Antibody variants against a Bacteroidota S23 ribosomal protein

The surface that this antibody Fv covered on the S23 ribosomal protein from Bacteroidota was built from two parts of the chain: a helical stretch near the N-terminus, broken by a short loop, and a later loop leading into another helix. It offered a mix of leucines, lysines, polar side chains and exposed backbone. Nothing was tested at the bench, and all structures and effects on binding came from a model.

The target sequence was: MRDFKKYDIWQLRHSFTLEIYKITSLFPKEELYGLTSQIRRACSSIPTNISEGCGRNSDKEFNQFLNIALGSANETEYLLILAKDLQYLNNEIAEKQIEKINSIKSKIYKLKQVLV

The starting antibody was: VH: QVQLQQSGPRLVRPSQTLSLTCAISGDSVSSGQVTWSWIRQSPSRGLEWLGRTNYALVWFNDYAVSVKSRITVNPDTSRNQFTLQLNSVTPEDTALYYCARSGQGGGSGSIHAFAYWGQGTLVTVSS VL: QSALTQPASVSGSPGQSITISCTGTSSDIGLYSYVNWYQQHPDKAPKVLLYEVSKRPSGVSSRFSGSKSGNTASLTISGLQAEDQADYHCSSLTSSLLLVFGGGTKLTVL

Computed backbone of the complex, before any changes:
């Protein structure tokens, strides 16, 4: 069984999640159960699926959870672009967060490459 | 009915720390989708936003660049209040200080609009 | 020196329309629609008059309207009344998600 806390991608999730909570805490109240909720859920699903995959016995199962984490990363990226287009974020803030999510995707992809 | 009640000293000596308290009734300092700010007003600079605290899973703070090295805004959930600490004050910090709430309520739907203000505390910094 | 520029004073007669400008940059007024206006009578705290450029809180007269073009927001008061004599402040969200105010405008009703 793998220790999920030792993966760089898991460590990155905490600072990224806190930044997302800070950013979305300043969104309009009308979005509380819409976009705010959706971004926060998609963002937190990344480390959740990595942790679940680490609890599996086979590399094949772990790789399947990494695919789900990639899907959550793509959803988070889309929702950040949407928040920018709705003018809840400026381009600089959105690009900074998208750079972080792309770094997370890259690390997941590298981890998948060492699995069978 | 949200109300903000300020307290704190009116005279502070240069180089000391200015400390003010804003007690909240009719809402919680930890309410989601609201922020708690300190804003000051002087004849020479008008209104100046100093900083805020807000809660979303954890506490966040944001401070104006001009005071960032000297300011702290602290929530206190047990007393349902928030405080301003401004270190190393000079006579230029002499101003009327307000606490304010932004977010839903008071006819406003904007997280960035201040519908509720404290009564103001005139703080003089002099020796 | 305030981050947003307002005229120091404006004046008008009862029944007239007046406009107060608030000029910033592409990093604040030109970036977001989070521009607010406050009315402040002597010895009172400011009262939110408009938020998100042009939205009126409940209880604020339709005589107050707002607009934005480029880096400049405007507050227009139509049908000027004696009780409109006050200071008026604009504010904006910045690209760093901080808040800035204008220097304030004293409106005199003649």
């Amino acid at each position: 069984m793998r220790d999920f806390k030792k993966y760089d991608i898991w460590q990155l999730r905490h600072s990224f999640t806190l930044e997302i909570y800070k950013i979305t805490s300043l969104f309009p109240k009308e979005e509380l159960y819409g976009l705010t909720s959706q971004i926060r859920r998609a963002c937190s699903s990344i480390p959740t699926n990595i942790s679940e995959g680490c609890g599996r016995n086979s590399d094949k199962e772990f790789n399947q959870f990494l695919n789900i984490a990639l899907g959550s990363a793509n959803e988070t990226e889309y929702l950040l672009i949407l928040a920018k287009d709705l003018q809840y974020l400026n381009n600089e803030i959105a690009e900074k967060q998208i750079e972080k999510i792309n770094s997370i995707k890259s690390k997941i992809y590298k981890l998948k490459q060492v699995l069978v | 009915q949200v109300q903000l009640q300020q307290s704190g000293p009116r005279l502070v000596r240069p180089s000391q720390t200015l400390s003010l308290t804003c007690a909240i009734s009719g809402d919680s300092v930890s309410s989601g989708q609201v922020t708690w700010s300190w804003i000051r007003q002087s004849p020479s600079r008008g209104l100046e936003w100093l900083g805020r605290t807000n809660y979303a899973l954890v506490w966040f703070n944001d401070y104006a660049v001009s005071v960032k090295s000297r300011i702290t805004v602290n929530p206190d959930t047990s007393r349902n209040q928030f405080t301003l600490q401004l270190n190393s004050v000079t006579p230029e910090d002499t101003a009327l200080y307000y606490c304010a709430r932004s977010g839903q309520g008071g006819g406003s739907g904007s997280i960035h609009a201040f519908a509720y203000w404290g009564q103001g505390t005139l703080v003089t910094v002099s020796s | 020196q305030s981050a947003l520029t307002q005229p120091a004073s404006v004046s008008g007669s009862p029944g007239q329309s007046i406009t107060i400008s608030c000029t910033g940059t592409s990093s604040d007024i030109g970036l977001y629609s989070y521009v607010n206006w406050y009315q402040q009578h002597p010895d009172k705290a400011p009262k939110v008059l408009l938020y998100e450029v042009s939205k009126r809180p409940s209880g604020v007269s339709s005589r107050f309207s707002g607009s934005k073009s480029g880096n400049t927001a405007s507050l227009t008061i139509s049908g000027l009344q004696a009780e409109d004599q006050a200071d008026y402040h604009c504010s904006s969200l910045t690209s760093s998600l901080l808040l800035v105010f204008g220097g304030g405008t004293k409106l005199t009703v003649l």

Residues are numbered sequentially along each chain. Antibody residues are marked heavy or light, and the rest belong to the target. Each variant was compared with its parent, the best design up to that point.

Heavy F60L shrank a CDR-H2 phenylalanine that lay against Y21 and K22. The change was predicted to be very harmful. The model could not place this variant reliably, so its contacts were unknown, although losing a broad aromatic face against the helix was a plausible cause.

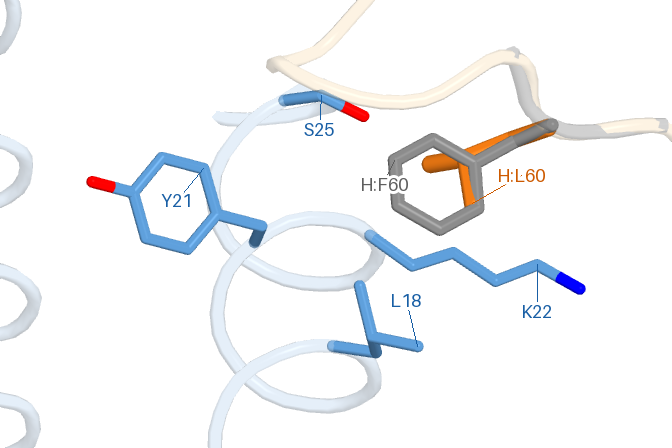
Heavy F60L is laid onto the parent's pose near L18, Y21, K22 and S25, with the old side chain gray, the new one orange and target residues blue. Dashes in these pictures mark polar contacts in a single prediction; the text follows the consensus of the predictions, so the two can differ.

Heavy G32S added a small side chain in CDR-H1, where glycine had no lasting contact with the target. Predicted binding was stronger, and this variant became the parent. The serine only grazed K29 and L32, but heavy Q33 now rested against S25 and K29, and the backbone of heavy N61 hydrogen-bonded to K22. The benefit may therefore have come from a better seated loop.

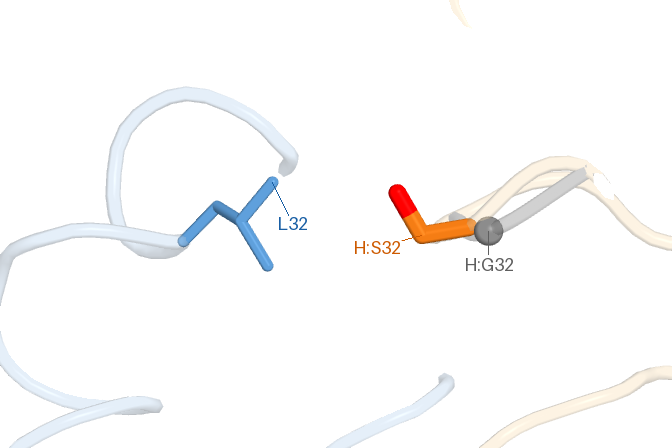
Heavy G32S is shown beside target L32.

Light Y32G removed a CDR-L1 tyrosine that leaned on L89 and N90 and hydrogen-bonded to both the backbone and side chain of N90. This was computed to be unfavorable. Glycine merely brushed Q87, and although heavy H112 gained contact with L26, the hydrogen bonds from heavy N61 to K22 and heavy Q104 to E30 disappeared. Tyrosine probably suited this target loop because it supplied a ring and a polar group together.

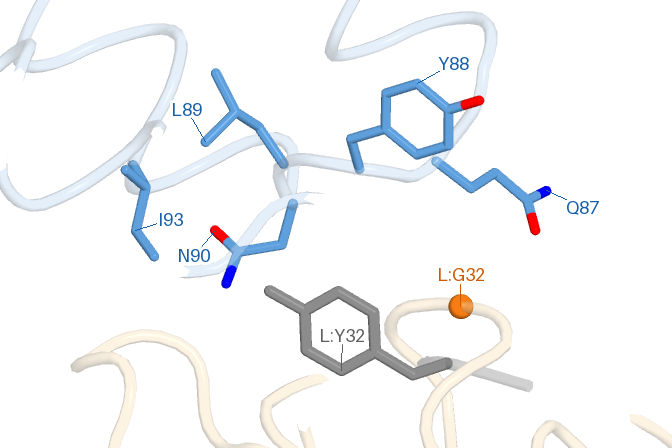
Light Y32G is shown with Q87, Y88, L89, N90 and I93.

Heavy Q104G took away a CDR-H3 glutamine that lay along K29 and hydrogen-bonded to E30. By the model, the variant was more likely to bind, and it was carried forward. Only a glancing contact with K29 remained, so the contacts did not explain the gain. Glycine may have let the loop adopt a less strained shape.

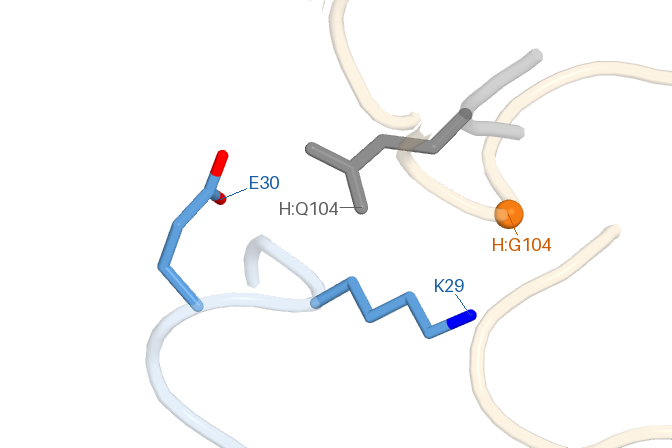
Heavy Q104G appears with K29 and E30.

Heavy I111T put a smaller, more polar residue in place of a CDR-H3 isoleucine that touched L26. The change was predicted to be helpful and joined the other two in the parent. Threonine sat against P28 instead, and the backbone of light S33 gained a hydrogen bond to Q87. A compact side chain perhaps fitted better beside the proline and let the light chain settle.

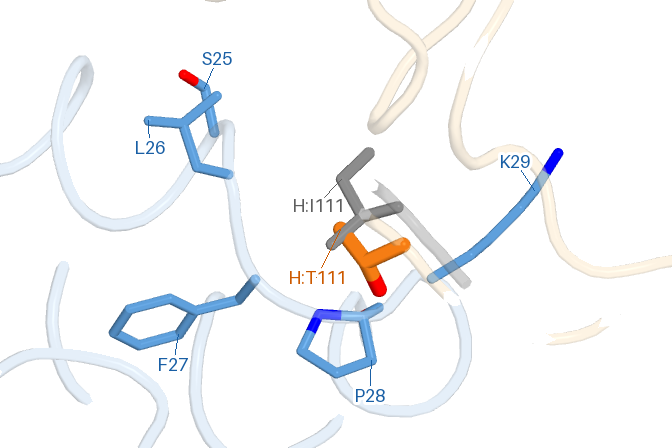
Heavy I111T is shown along the target stretch from S25 to K29.

Heavy V58I lengthened a CDR-H2 valine that only just reached L18. Predicted binding was essentially unchanged, and the parent kept its valine. Isoleucine made fuller contact with L18, which suggested that extra hydrophobic contact there was worth little.

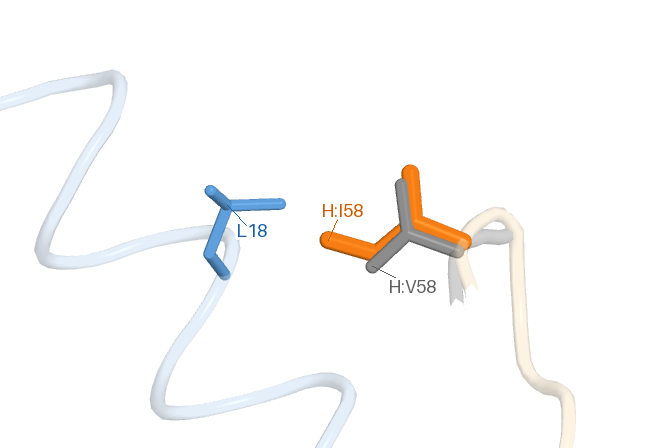
Heavy V58I is drawn next to L18.

Heavy R52F exchanged a CDR-H2 arginine resting on L26 for an aromatic residue. The model predicted weaker binding. Phenylalanine scarcely met L26, so the long, flexible arginine apparently reached the leucine in a way that a rigid ring could not, despite the ring's greater hydrophobicity.

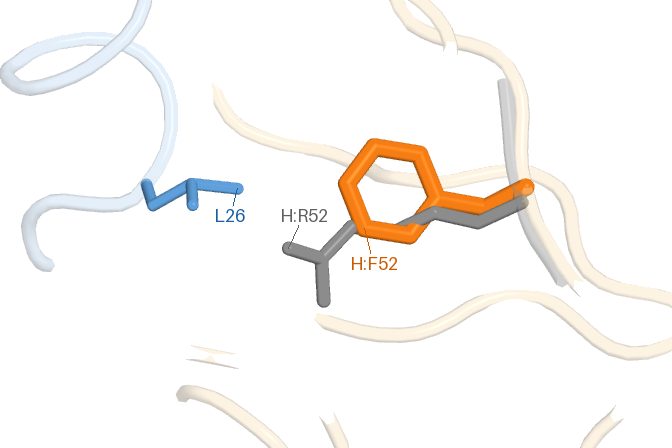
Heavy R52F is shown with L26.

Heavy T111D introduced a negative charge where the parent's threonine met P28. It was computed to be highly unfavorable. Aspartate still touched P28 and light Y32 gained contact with Q87, but heavy S32 lost the contact it had by then formed with L32, and the backbone bond from light S33 to Q87 broke. A carboxylate is costly to strip of water, and the proline probably offered nothing in return.

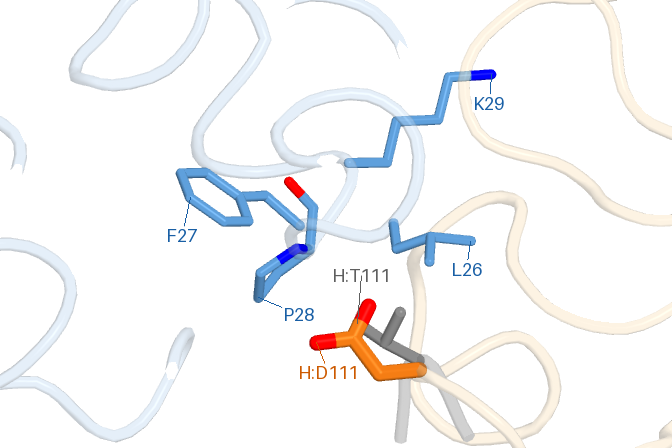
Heavy T111D appears beside L26, F27, P28 and K29.

Heavy Q33V shortened a CDR-H1 glutamine that hydrogen-bonded to the backbone of T24 and F27 while lying against S25, K29 and L32. This variant was less likely to bind, by the model. Valine kept the K29 and L32 contacts but had no polar group for the backbone, which was the likely problem. Heavy S32 also came away from L32, and light S33 lost its backbone bond to Q87.

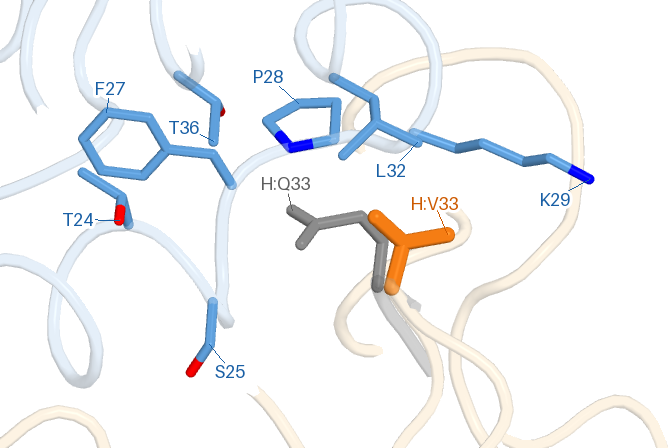
Heavy Q33V is shown among T24, S25, F27, P28, K29, L32 and T36.

Heavy N61R placed a long, positive side chain in CDR-H2, where asparagine now made only marginal contact with K22. The change was predicted to be harmless but no help, and it was not kept. Arginine touched K22 just as faintly, so its charge presumably stayed clear of the lysine's.

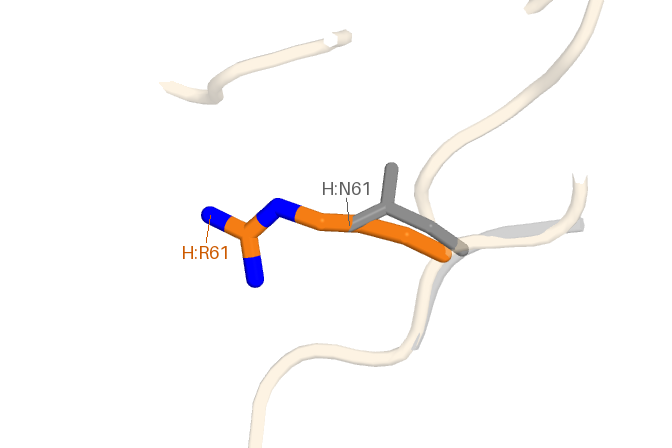
Heavy N61R is shown with no target residue near enough to draw.

Heavy N54Y replaced the CDR-H2 asparagine that hydrogen-bonded to S25. Predicted binding weakened. Tyrosine spread across K22, S25 and L26 without making that bond, while heavy S32 lost L32 and light S33 lost its backbone bond to Q87. Broader contact seemed a poor trade for a small, well placed polar partner.

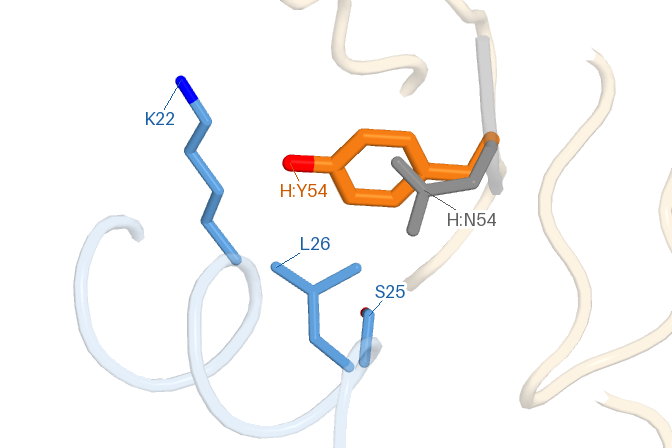
Heavy N54Y is drawn with K22, S25 and L26.

Heavy F60L was made again in the current parent, where phenylalanine still covered Y21 and K22. It was computed to be unfavorable, though less severely than before. This time the complex could be modelled: leucine held K22 but lost Y21, and the backbone bond from light S33 to Q87 went too. Both results were consistent with the ring being needed to span the two helix residues.

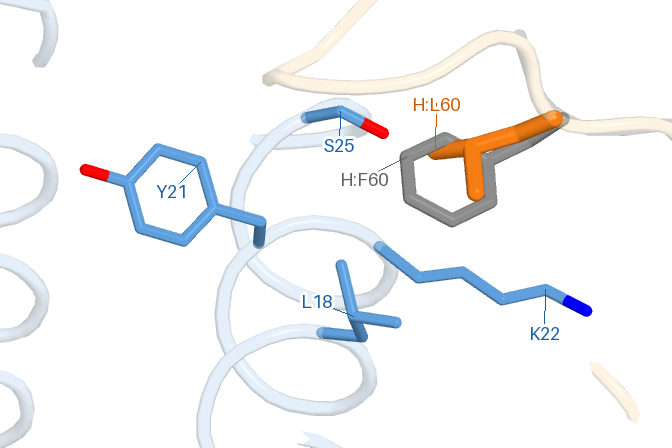
Heavy F60L is shown against L18, Y21, K22 and S25.

Heavy Q33Y put a bulky ring in place of the glutamine that bridged the backbone of T24 and F27 and touched S25, K29 and L32. Predicted binding was much weaker. Tyrosine lay against P28, K29, L32 and T36 and hydrogen-bonded to T36, but the bonds to the target backbone were gone. So were the contacts of heavy S32 with L32 and light Y32's packing on N90, along with the light S33 backbone bond to Q87. As with valine, the missing amide probably mattered, and the added bulk may have displaced neighboring loops.

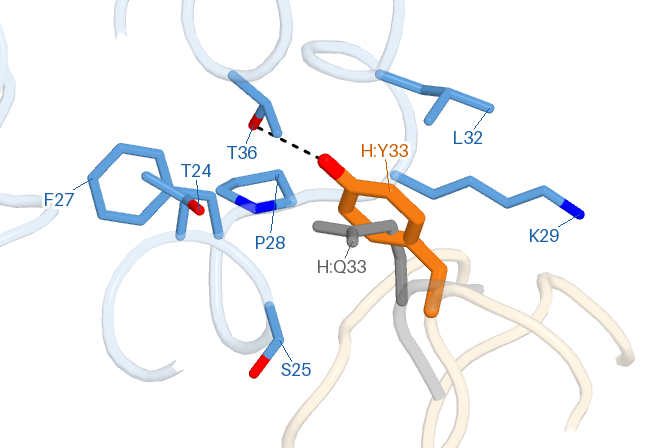
Heavy Q33Y appears among T24, S25, F27, P28, K29, L32 and T36.

Heavy L57I moved the branch point of a CDR-H2 leucine that sat on Y21. The effect was computed to be neutral, and the parent stayed as it was. Isoleucine also sat on Y21, so either aliphatic shape seemed to serve.

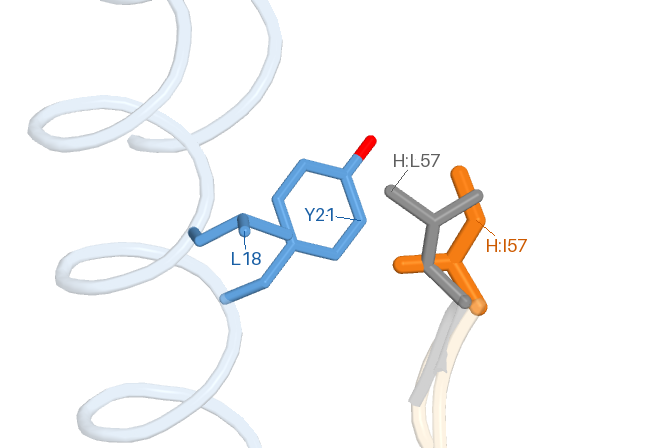
Heavy L57I is shown near L18 and Y21.

Light L97V trimmed a CDR-L3 leucine that contacted both L26 and I93. By the model, the variant was about as likely to bind as its parent, which was retained. Valine only skimmed those residues, light Y32 lost its contact with L89 and its bond to the N90 backbone, and light S33 lost its backbone bond to Q87. The contacts did not explain why this cost so little.

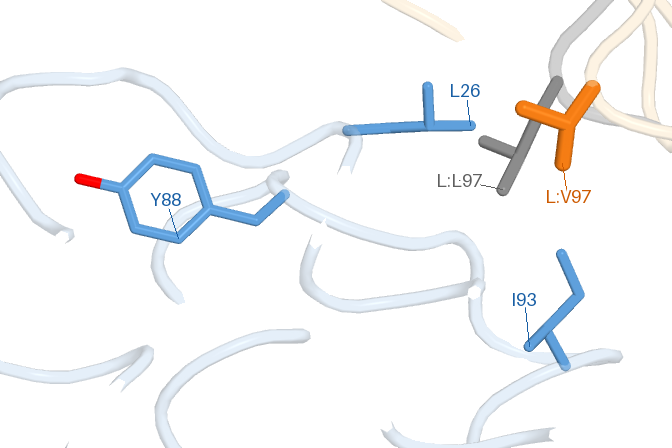
Light L97V is drawn with L26, Y88 and I93.

Heavy G105F added a large side chain to a CDR-H3 glycine that lightly touched K29 and E30. The change was predicted to be severely harmful. The new residue pressed on L26 and formed a backbone-to-backbone hydrogen bond with it, but heavy R101 came close to the likewise positive K29, and the light S33 backbone bond to Q87 was lost. The loop had probably rearranged to house the ring, at the price of charge repulsion.

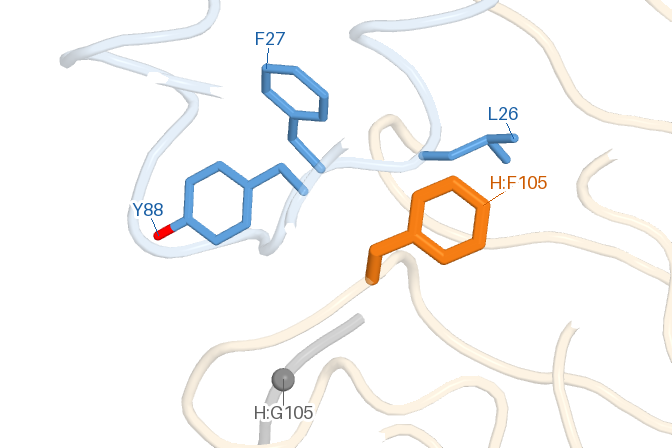
Heavy G105F is shown with L26, F27 and Y88, the parent laid onto the variant's pose.

The best design carried heavy G32S, heavy Q104G and heavy I111T. Its predicted binding was far stronger than that of the starting antibody, though the model was only moderately confident of the interface.

Its sequence was: VH: QVQLQQSGPRLVRPSQTLSLTCAISGDSVSSSQVTWSWIRQSPSRGLEWLGRTNYALVWFNDYAVSVKSRITVNPDTSRNQFTLQLNSVTPEDTALYYCARSGGGGGSGSTHAFAYWGQGTLVTVSS VL: QSALTQPASVSGSPGQSITISCTGTSSDIGLYSYVNWYQQHPDKAPKVLLYEVSKRPSGVSSRFSGSKSGNTASLTISGLQAEDQADYHCSSLTSSLLLVFGGGTKLTVL

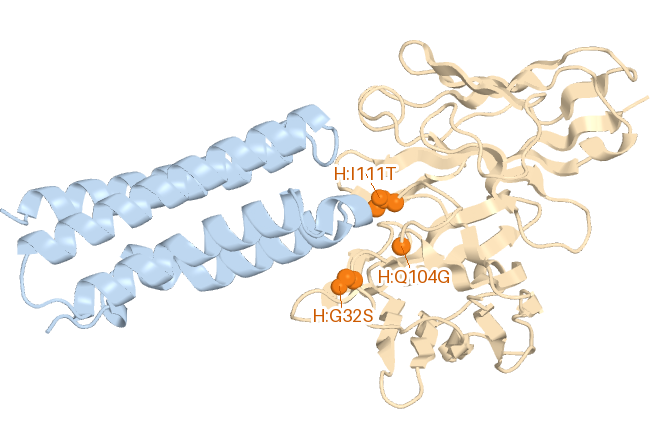
The whole final complex is shown with the target pale blue, the antibody pale orange and the side chains that differ from the start as orange spheres.

Taken together, the predictions favored a binder that gave this target precise polar partners flanked by aromatic rings. They preferred glutamine at heavy 33 for the backbone of T24 and F27, asparagine at heavy 54 for S25, phenylalanine at heavy 60 across Y21 and K22, arginine at heavy 52 on L26, and tyrosine at light 32 on L89 and N90. Heavy D62 formed a salt bridge with K22 but was never varied. Near the short target loop, small uncharged residues did best: serine at heavy 32, glycine at heavy 104 and heavy 105, and threonine at heavy 111. Conservative aliphatic swaps at heavy 57, heavy 58 and light 97 made little difference, as did arginine at heavy 61. The things to avoid, by the model, were a negative charge beside P28, loss of the rings at heavy 60 and light 32, and new rings at heavy 33, heavy 52, heavy 54 or heavy 105, even where they brought fresh contacts.